Designing a minibinder against a DUF1249 protein

The surface this binder covers is built from helices, strands and loops, and it mixes oily side chains with charged ones. It belongs to a DUF1249 domain-containing protein from Plasticicumulans.

The target sequence: MKPWLAACHVRGLDVRPGSFAGLMDSYERNYMQLRRLVPAMPPAATSWVSSAAGALDVHMTVRERFRFTSELDLTYRFIDGGQRCWDEPGLRVRIYHDARQAEVMVARLRHWPVFELETELVEQQLRLRSHVNRFLARWLGYCLYQGHGSWRPAAVQNS

The starting minibinder, 85 residues long: MARRPRYRIESVRRNPSGSIVVRIRARPSAADDPDVDRHSIPDILIFNDAESVEAARRRLRRIRHPEARRALRLAIEIAEERLRR

Folding the sequences together gives this model.
């Protein structure tokens, strides 16, 4: 099992969903951790990399940046054979700056069966949303623990 | 102006668990103010108890976007009424 995935594991899909109040608390925690990880939001349509000793690089793309909201992608990136890569956990996060909350819009984890939160067919919306936002909280905490938060432009290679 | 609001309540459903699910739809961005185009309240709000309503009211006090405030207030009012039943 990948160490980062084991550290971020959330037992959630087979337990009671909690409350929406609890979900909104997780949105607030995710906002605060994102403020630590990304203290200055870069311009929209830019890509960045954070490196920390002994840790996987974290890749960020700022998709949108508006007065009250931002939307960004965060992930590890894996290179196979030097040519191919895939992204995992492939998180898209919307940040509500005025509400001081952040929520997961998309999460792509290859070993989990359901992470397309954009679908409207999921009957257990509260449970699923709670699960992925708790995953985000643990993953952000893991990234911060590893020392991430110093960003360079993604066009910088072999530095 | 009396045009369609930027955000509207698209649906209100009661889950089998008794939770009230309010779906909010934002109009697509157009020639409107792009500074506020993507600011939205969550597109799905789930009210499963009085604490959920209170958490949403805390959010309502913080947010600055006037049309998002209006939509959130309406969603809370609808959810409170449905939860009383």
């Amino acid at each position: 099992m990948k160490p980062w995935l084991a550290a971020c594991h959330v037992r959630g899909l087979d337990v009671r969903p909690g409350s929406f109040a609890g979900l909104m608390d997780s949105y607030e925690r995710n906002y605060m951790q994102l403020r630590r990880l990304v203290p200055a939001m870069p311009p929209a349509a830019t890509s960045w990399v954070s490196s920390a000793a002994g840790a996987l690089d974290v890749h960020m793309t700022v998709r949108e940046r508006f007065r009250f909201t931002s939307e960004l992608d965060l992930t590890y990136r894996f290179i196979d054979g030097g040519q191919r890569c895939w992204d995992e956990p492939g998180l898209r996060v919307r940040i509500y700056h005025d509400a001081r909350q952040a929520e997961v819009m998309v999460a792509r984890l290859r070993h989990w069966p359901v992470f397309e939160l954009e679908t409207e067919l999921v009957e257990q919306q509260l449970r699923l949303r709670s699960h992925v936002n708790r995953f985000l909280a643990r993953w952000l905490g893991y990234c911060l623990y590893q020392g991430h938060g110093s960003w360079r432009p993604a066009a910088v290679q072999n530095s | 102006m009396a045009r369609r609001p930027r955000y509207r309540i698209e649906s209100v459903r009661r889950n089998p668990s008794g939770s009230i699910v309010v779906r909010i739809r934002a109009r697509p961005s157009a020639a409107d103010d792009p500074d506020v185009d993507r600011h939205s309240i969550p597109d799905i709000l789930i009210f499963n108890d009085a604490e959920s309503v209170e958490a949403a009211r805390r959010r309502l006090r913080r947010i600055r976007h006037p049309e998002a405030r209006r939509a959130l207030r309406l969603a809370i009012e609808i959810a409170e009424e449905r939860l009383r039943r």

Every structure and outcome here comes from computer prediction, with nothing measured in a lab. Each step mutates the current lead, meaning the best binder so far, and is compared with it.

Problem: Step 1 makes I to F at position 41 and R to Q at position 58. Binder I41 grazes target Y96, and R58 forms a salt bridge with target D25. Would these mutations compromise the binder's hold?

Solution: Unlikely; the predicted hold stays about the same, and the starting design remains the lead. F41 only brushes target Y96 and A99, and Q58 loses the bridge. Either that bridge is dispensable or new contacts from binder R23 and P42 compensate.

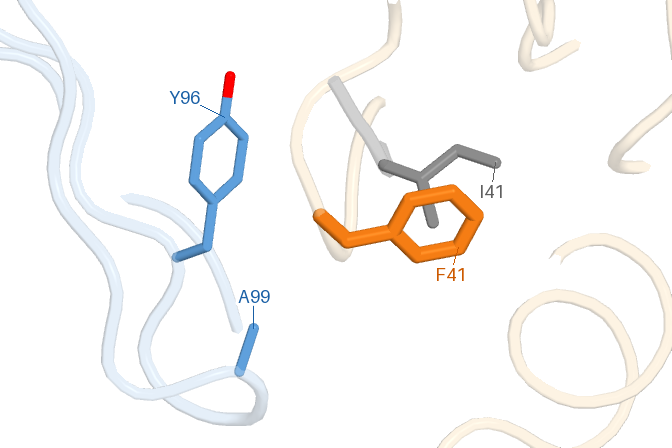
I to F at position 41 beside target Y96 and A99, with the old side chain gray, the new one orange and target residues blue. Throughout, dashed lines are the polar contacts of just the one model drawn; the text follows the consensus of the predictions, so the two can differ.

Problem: Suppose step 2 swaps in E to P at position 51 and A to L at position 56. In the binder's first helix, E51 rests against target A21 and A56 skims target M24. Would that be an upgrade?

Solution: No, a large predicted downgrade. The variant cannot be placed reliably on the target, so no contacts explain it. Proline may disturb the helix, or leucine may crowd the interface.

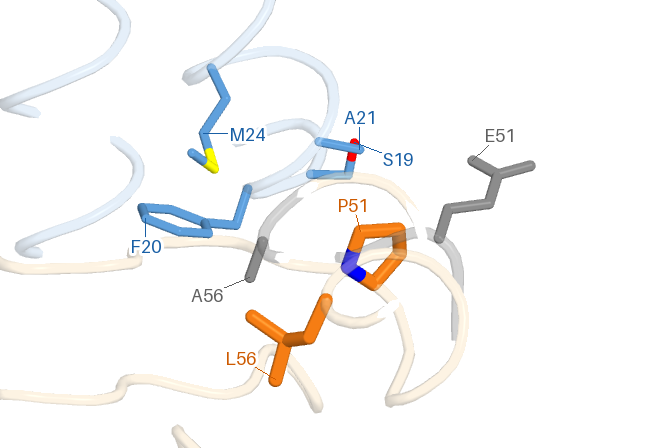
E to P at position 51 and A to L at position 56, overlaid on the earlier pose near target S19, F20, A21 and M24.

Problem: Step 3 introduces I to L at position 44 and F to L at position 47, in the binder's third strand. I44 lies against target R129, while F47 has no lasting contact. Should we expect improvement?

Solution: Yes, improvement is expected, and both mutations enter the current lead. L44 touches target Q125 as well as R129, and L47 reaches target F20, although binder N48 lets go of target S19 and F20. Leucine's shape may fit better, but this step cannot divide the credit.

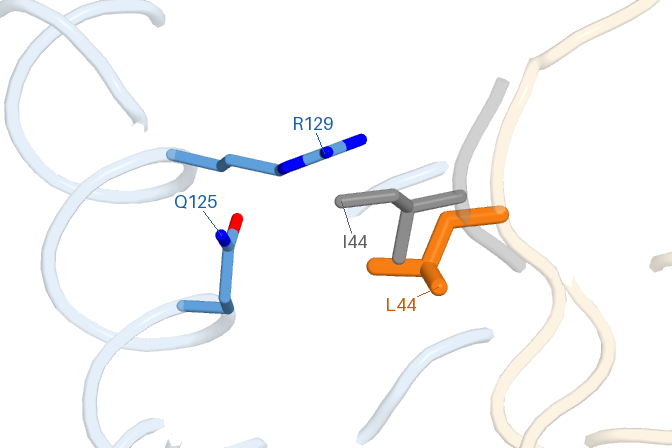
I to L at position 44, with target Q125 and R129.

Problem: Step 4 makes L to F at position 47 and H to I at position 65. Binder L47 touches target F20, and H65 touches target F68. Does the variant gain or lose affinity?

Solution: It loses a great deal of predicted affinity. I65 still meets target F68, but F47 has no stable partner and binder L44 slips off target Q125. This suggests leucine suits position 47 better, though I65 may share the blame.

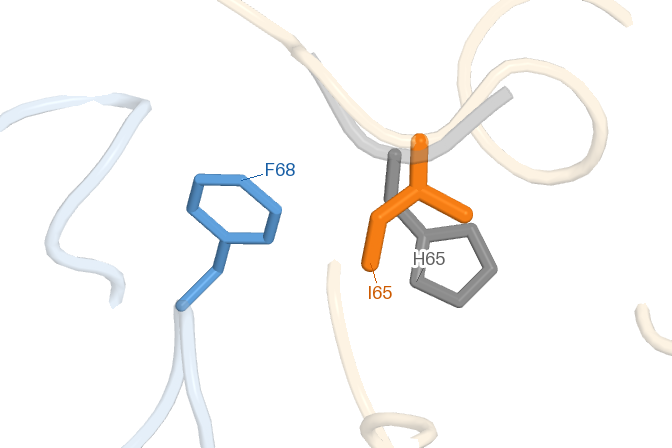
H to I at position 65, with target F68.

Problem: Step 5 brings H to R at position 39 and D to R at position 43. Binder H39 leans on target R94, and D43 forms a salt bridge with target R129. Might this make a weaker binder?

Solution: Yes, it is predicted to be far weaker. The binder shifts, R39 holds no steady contact, and R43 moves onto target Y96. Both new positive charges replace partners of target arginines, so repulsion is a plausible cause.

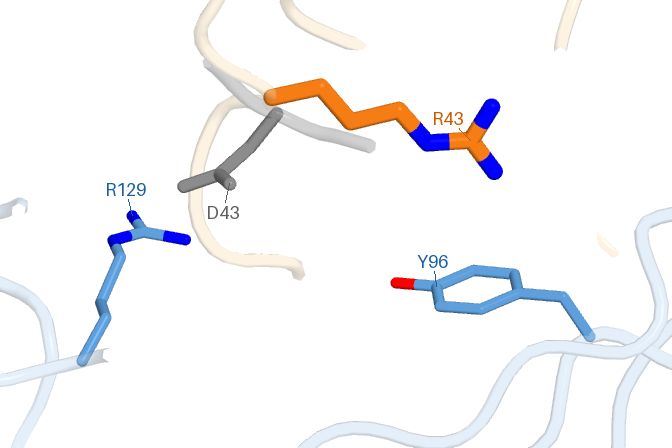
D to R at position 43, with target Y96 and R129.

Problem: Step 6 tries S to D at position 17 and I to V at position 63, both in binder loops. S17 hydrogen-bonds to target E123, and I63 nestles against target D98 and A99. Would the binder lose grip?

Solution: Yes, its modelled grip loosens. D17 loses the hydrogen bond, and the shorter V63 hardly reaches its partners. An acid near target E123 and thinner packing could each contribute.

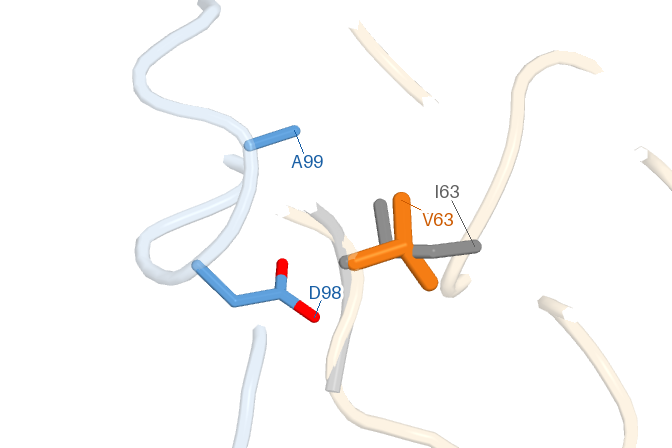
I to V at position 63, with target D98 and A99.

Problem: Step 7 makes D to E at position 43 and L to D at position 45. Binder D43 pairs with target R129, and L45 sits against target F20. Would this compromise the hold?

Solution: Yes, severely, according to the prediction. E43 loses the salt bridge and just grazes target Q125, while D45 only brushes target F20 and V122. Putting a charge beside an aromatic ring is probably costly, though the longer acid at position 43 may also fit poorly.

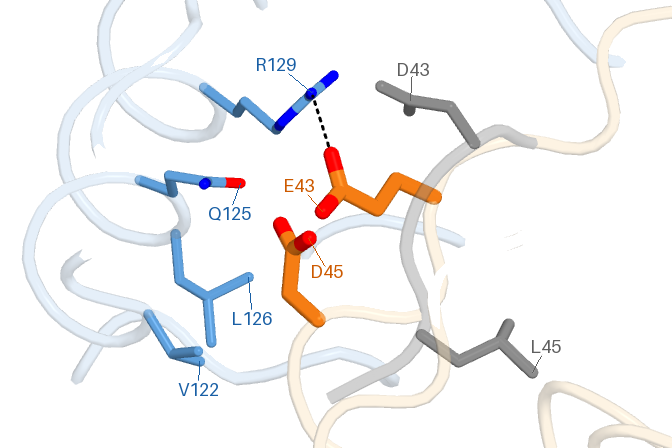
L to D at position 45 and D to E at position 43, with the old binder overlaid on the new pose near target V122, Q125, L126 and R129.

Problem: Suppose step 8 combines S to D at position 17 with I to E at position 46. Binder S17 bonds to target E123, and I46 sits among target F20, V122 and L126. Would that be an upgrade?

Solution: No, a steep computed downgrade, with no dependable placement of the binder. D17 also appears in the milder loss of step 6, so the likely main cause is glutamate facing an oily patch, where it would have to shed water.

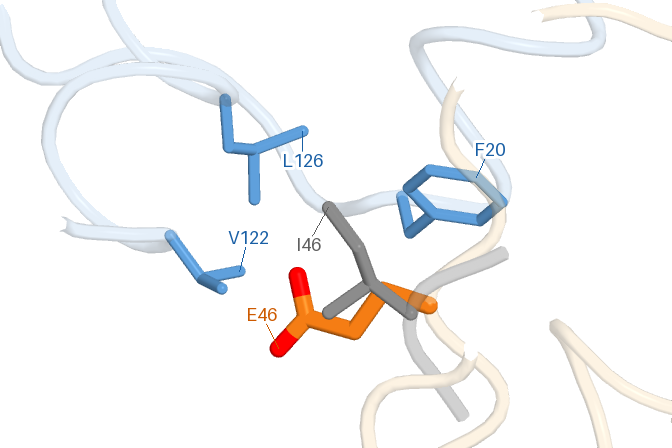
I to E at position 46, with target F20, V122 and L126.

Problem: Step 9 introduces D to S at position 43 and L to I at position 44. Binder D43 bridges to target R129, and L44 touches target Q125 and R129. Should we expect improvement?

Solution: No, expect no meaningful change, so the lead stays. S43 gives up the bridge, while I44 keeps both partners. The bridge therefore looks optional, and L47 becomes the likelier source of the gain in step 3.

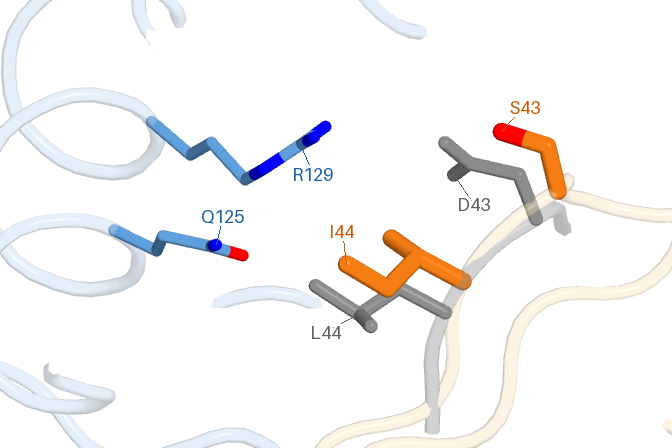
L to I at position 44 and D to S at position 43, with target Q125 and R129.

Problem: Step 10 makes D to L at position 37 and S to D at position 52. In a binder loop, D37 touches target F66 and F68 and hydrogen-bonds to target F68 and T69. In the binder's first helix, S52 meets target F20. Is affinity gained or lost?

Solution: Predicted affinity is gained, and both mutations join the current lead. L37 makes no lasting contact, but D52 keeps touching target F20 and hydrogen-bonds to the backbone of F20 and A21. These residues begin a target helix, where free backbone NH groups typically welcome an acid. That may explain the gain, although neither mutation is tested alone.

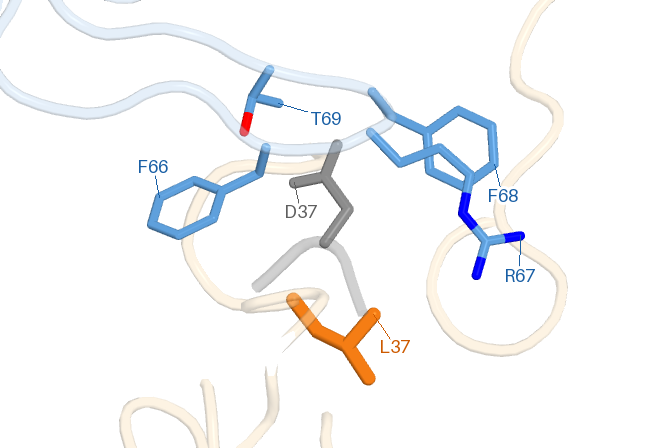
D to L at position 37, with target F66, R67, F68 and T69.

Problem: Step 11 brings R to I at position 13 and R to D at position 62. Binder R13 skims target V122. R62, in the binder's first helix, forms a salt bridge with target E28, touches target A99 and hydrogen-bonds to its backbone. Might binding weaken?

Solution: Yes, predicted binding is much weaker. I13 has no partner, D62 keeps only the packing against target A99, and binder R58 loses its bridges to target D25 and E28. This acidic patch probably repels the new aspartate.

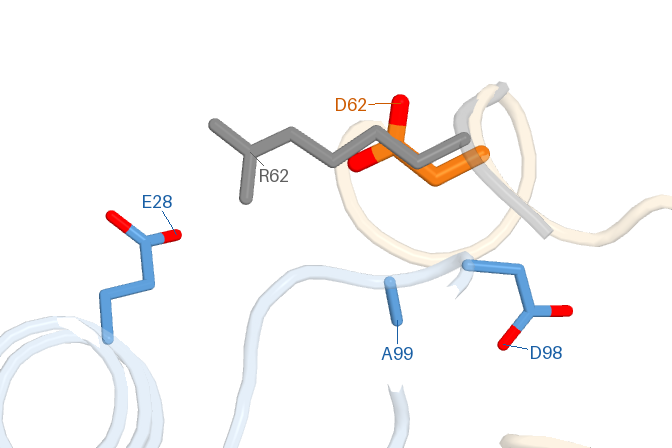
R to D at position 62, with target E28, D98 and A99.

Problem: Step 12 tries N to H at position 15 and V to L at position 21, both in binder strands. N15 lightly contacts target V122 and E123, and V21 rests on target V122. Would the binder lose grip?

Solution: No, its modelled grip stays about the same, and neither mutation is kept. H15 settles against target E123, and L21 stays on target V122. This region seems to accept slightly larger side chains without rewarding them.

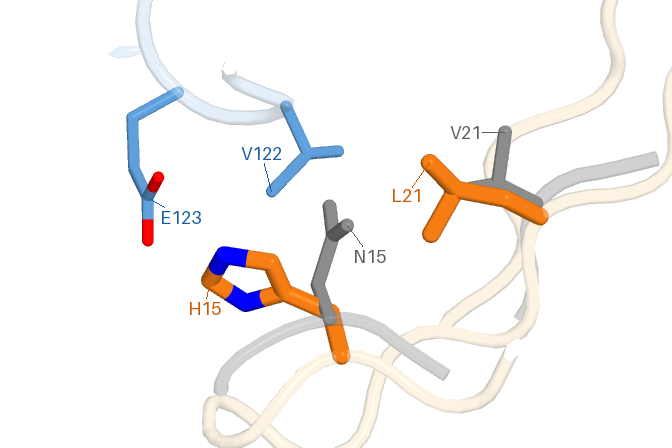
N to H at position 15 and V to L at position 21, with target V122 and E123.

Problem: Step 13 makes R to Q at position 25 and R to Y at position 62. Binder R25 has no steady target contact, while R62 engages target E28 and A99. Would this compromise the hold?

Solution: Yes, the predicted hold suffers. Q25 remains uninvolved. Y62 touches target A99 and hydrogen-bonds to target R100, but the salt bridge is gone and binder R64 releases target D98. A neutral residue at position 62 may forfeit attraction without adding repulsion, which would fit a smaller loss than in step 11.

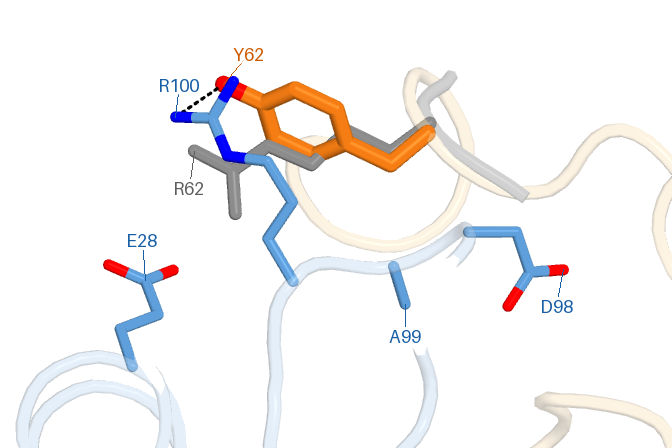
R to Y at position 62, with target E28, D98, A99 and R100.

Problem: Suppose step 14 swaps in I to R at position 46 and H to G at position 65. In the current lead, I46 lies against target Q125 and L126, and H65 against target F68. Would that be an upgrade?

Solution: No, a major predicted downgrade. R46 bridges to target E123 and still touches L126, but the binder shifts and G65 loses target F68. Binder D49 and E51 gain bridges to target R16, while binder L44, A55 and R58 lose contacts. The new salt bridges apparently cannot repay the disturbed fit, which either mutation could cause.

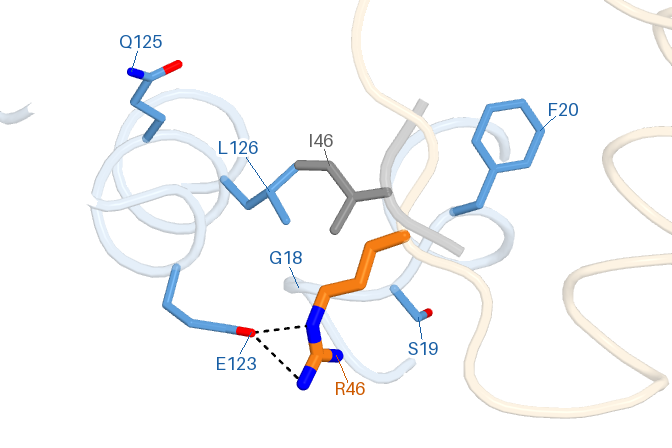
I to R at position 46, with target G18, S19, F20, E123, Q125 and L126.

Problem: Step 15 introduces I to V at position 46 and E to Q at position 51. Binder I46 contacts target Q125 and L126, and E51 contacts target A21. Should we expect improvement?

Solution: No, expect much the same result, leaving the lead unchanged. V46 meets target V122 instead, Q51 only grazes target A21, and binder N15 gains a hydrogen bond to target E123. Position 46 seems to tolerate a smaller side chain that stays hydrophobic.

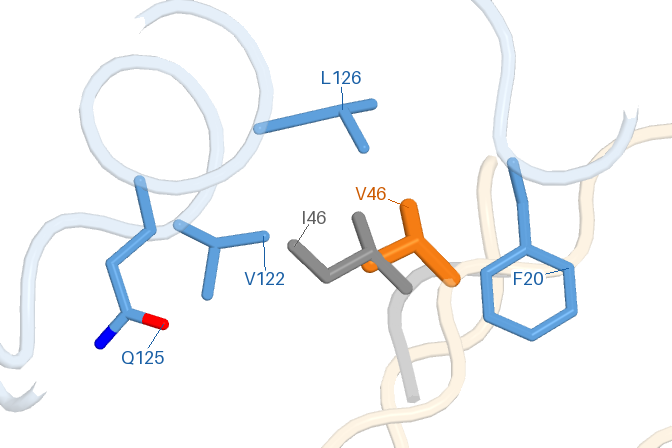
I to V at position 46, with target F20, V122, Q125 and L126.

Problem: Step 16 makes R to A at position 59 and R to E at position 62. Binder R59 touches target A99 and hydrogen-bonds to target Q101, while R62 engages target E28 and A99. Does the variant gain or lose affinity?

Solution: Its predicted affinity falls sharply. No trustworthy arrangement of the complex emerges, so contacts cannot say why. An acid facing target E28 is again a suspect, and alanine cannot supply an arginine's side-chain hydrogen bond.

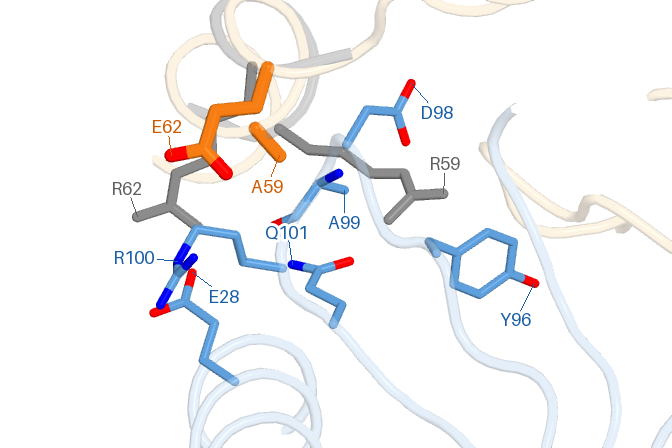
R to A at position 59 and R to E at position 62, overlaid on the earlier pose near target E28, Y96, D98, A99, R100 and Q101.

The best design overall is the lead from step 10: MARRPRYRIESVRRNPSGSIVVRIRARPSAADDPDVLRHSIPDLLILNDAEDVEAARRRLRRIRHPEARRALRLAIEIAEERLRR

It carries D to L at position 37, I to L at position 44, F to L at position 47 and S to D at position 52. It is predicted to be far better than the start, and its interface is modelled with confidence.

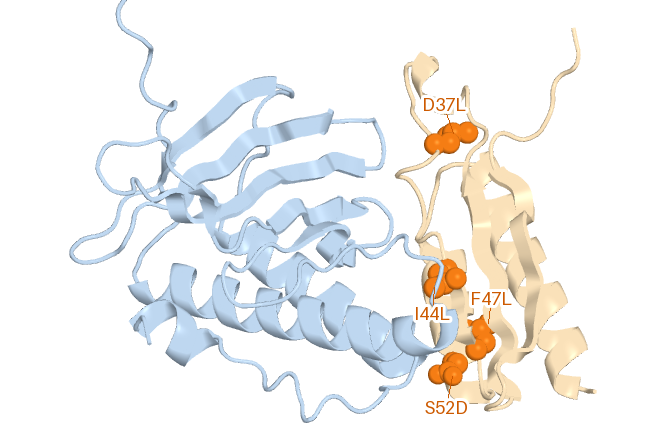
The final complex, with the target pale blue, the binder pale orange and side chains that differ from the start as orange spheres.

So what does this target want? The predictions favor aliphatic side chains at binder positions 44 to 47, covering target F20, Q125, L126 and R129. That means leucine or isoleucine at 44, leucine at 45 and 47, and isoleucine or valine at 46. In the binder's helix, they favor aspartate at 52 for the backbone of target F20 and A21, and arginine at 62 for target E28 and A99. Binder R59, I63 and H65 extend the interface across target Q101, D98 and F68 and look worth keeping, though each changes only alongside another mutation.

The salt bridges from binder positions 43 and 58 appear more negotiable. The predictions argue against charges at 45 or 46, phenylalanine at 47, an acid or tyrosine at 62, arginines together at 39 and 43, and proline at 51 combined with leucine at 56.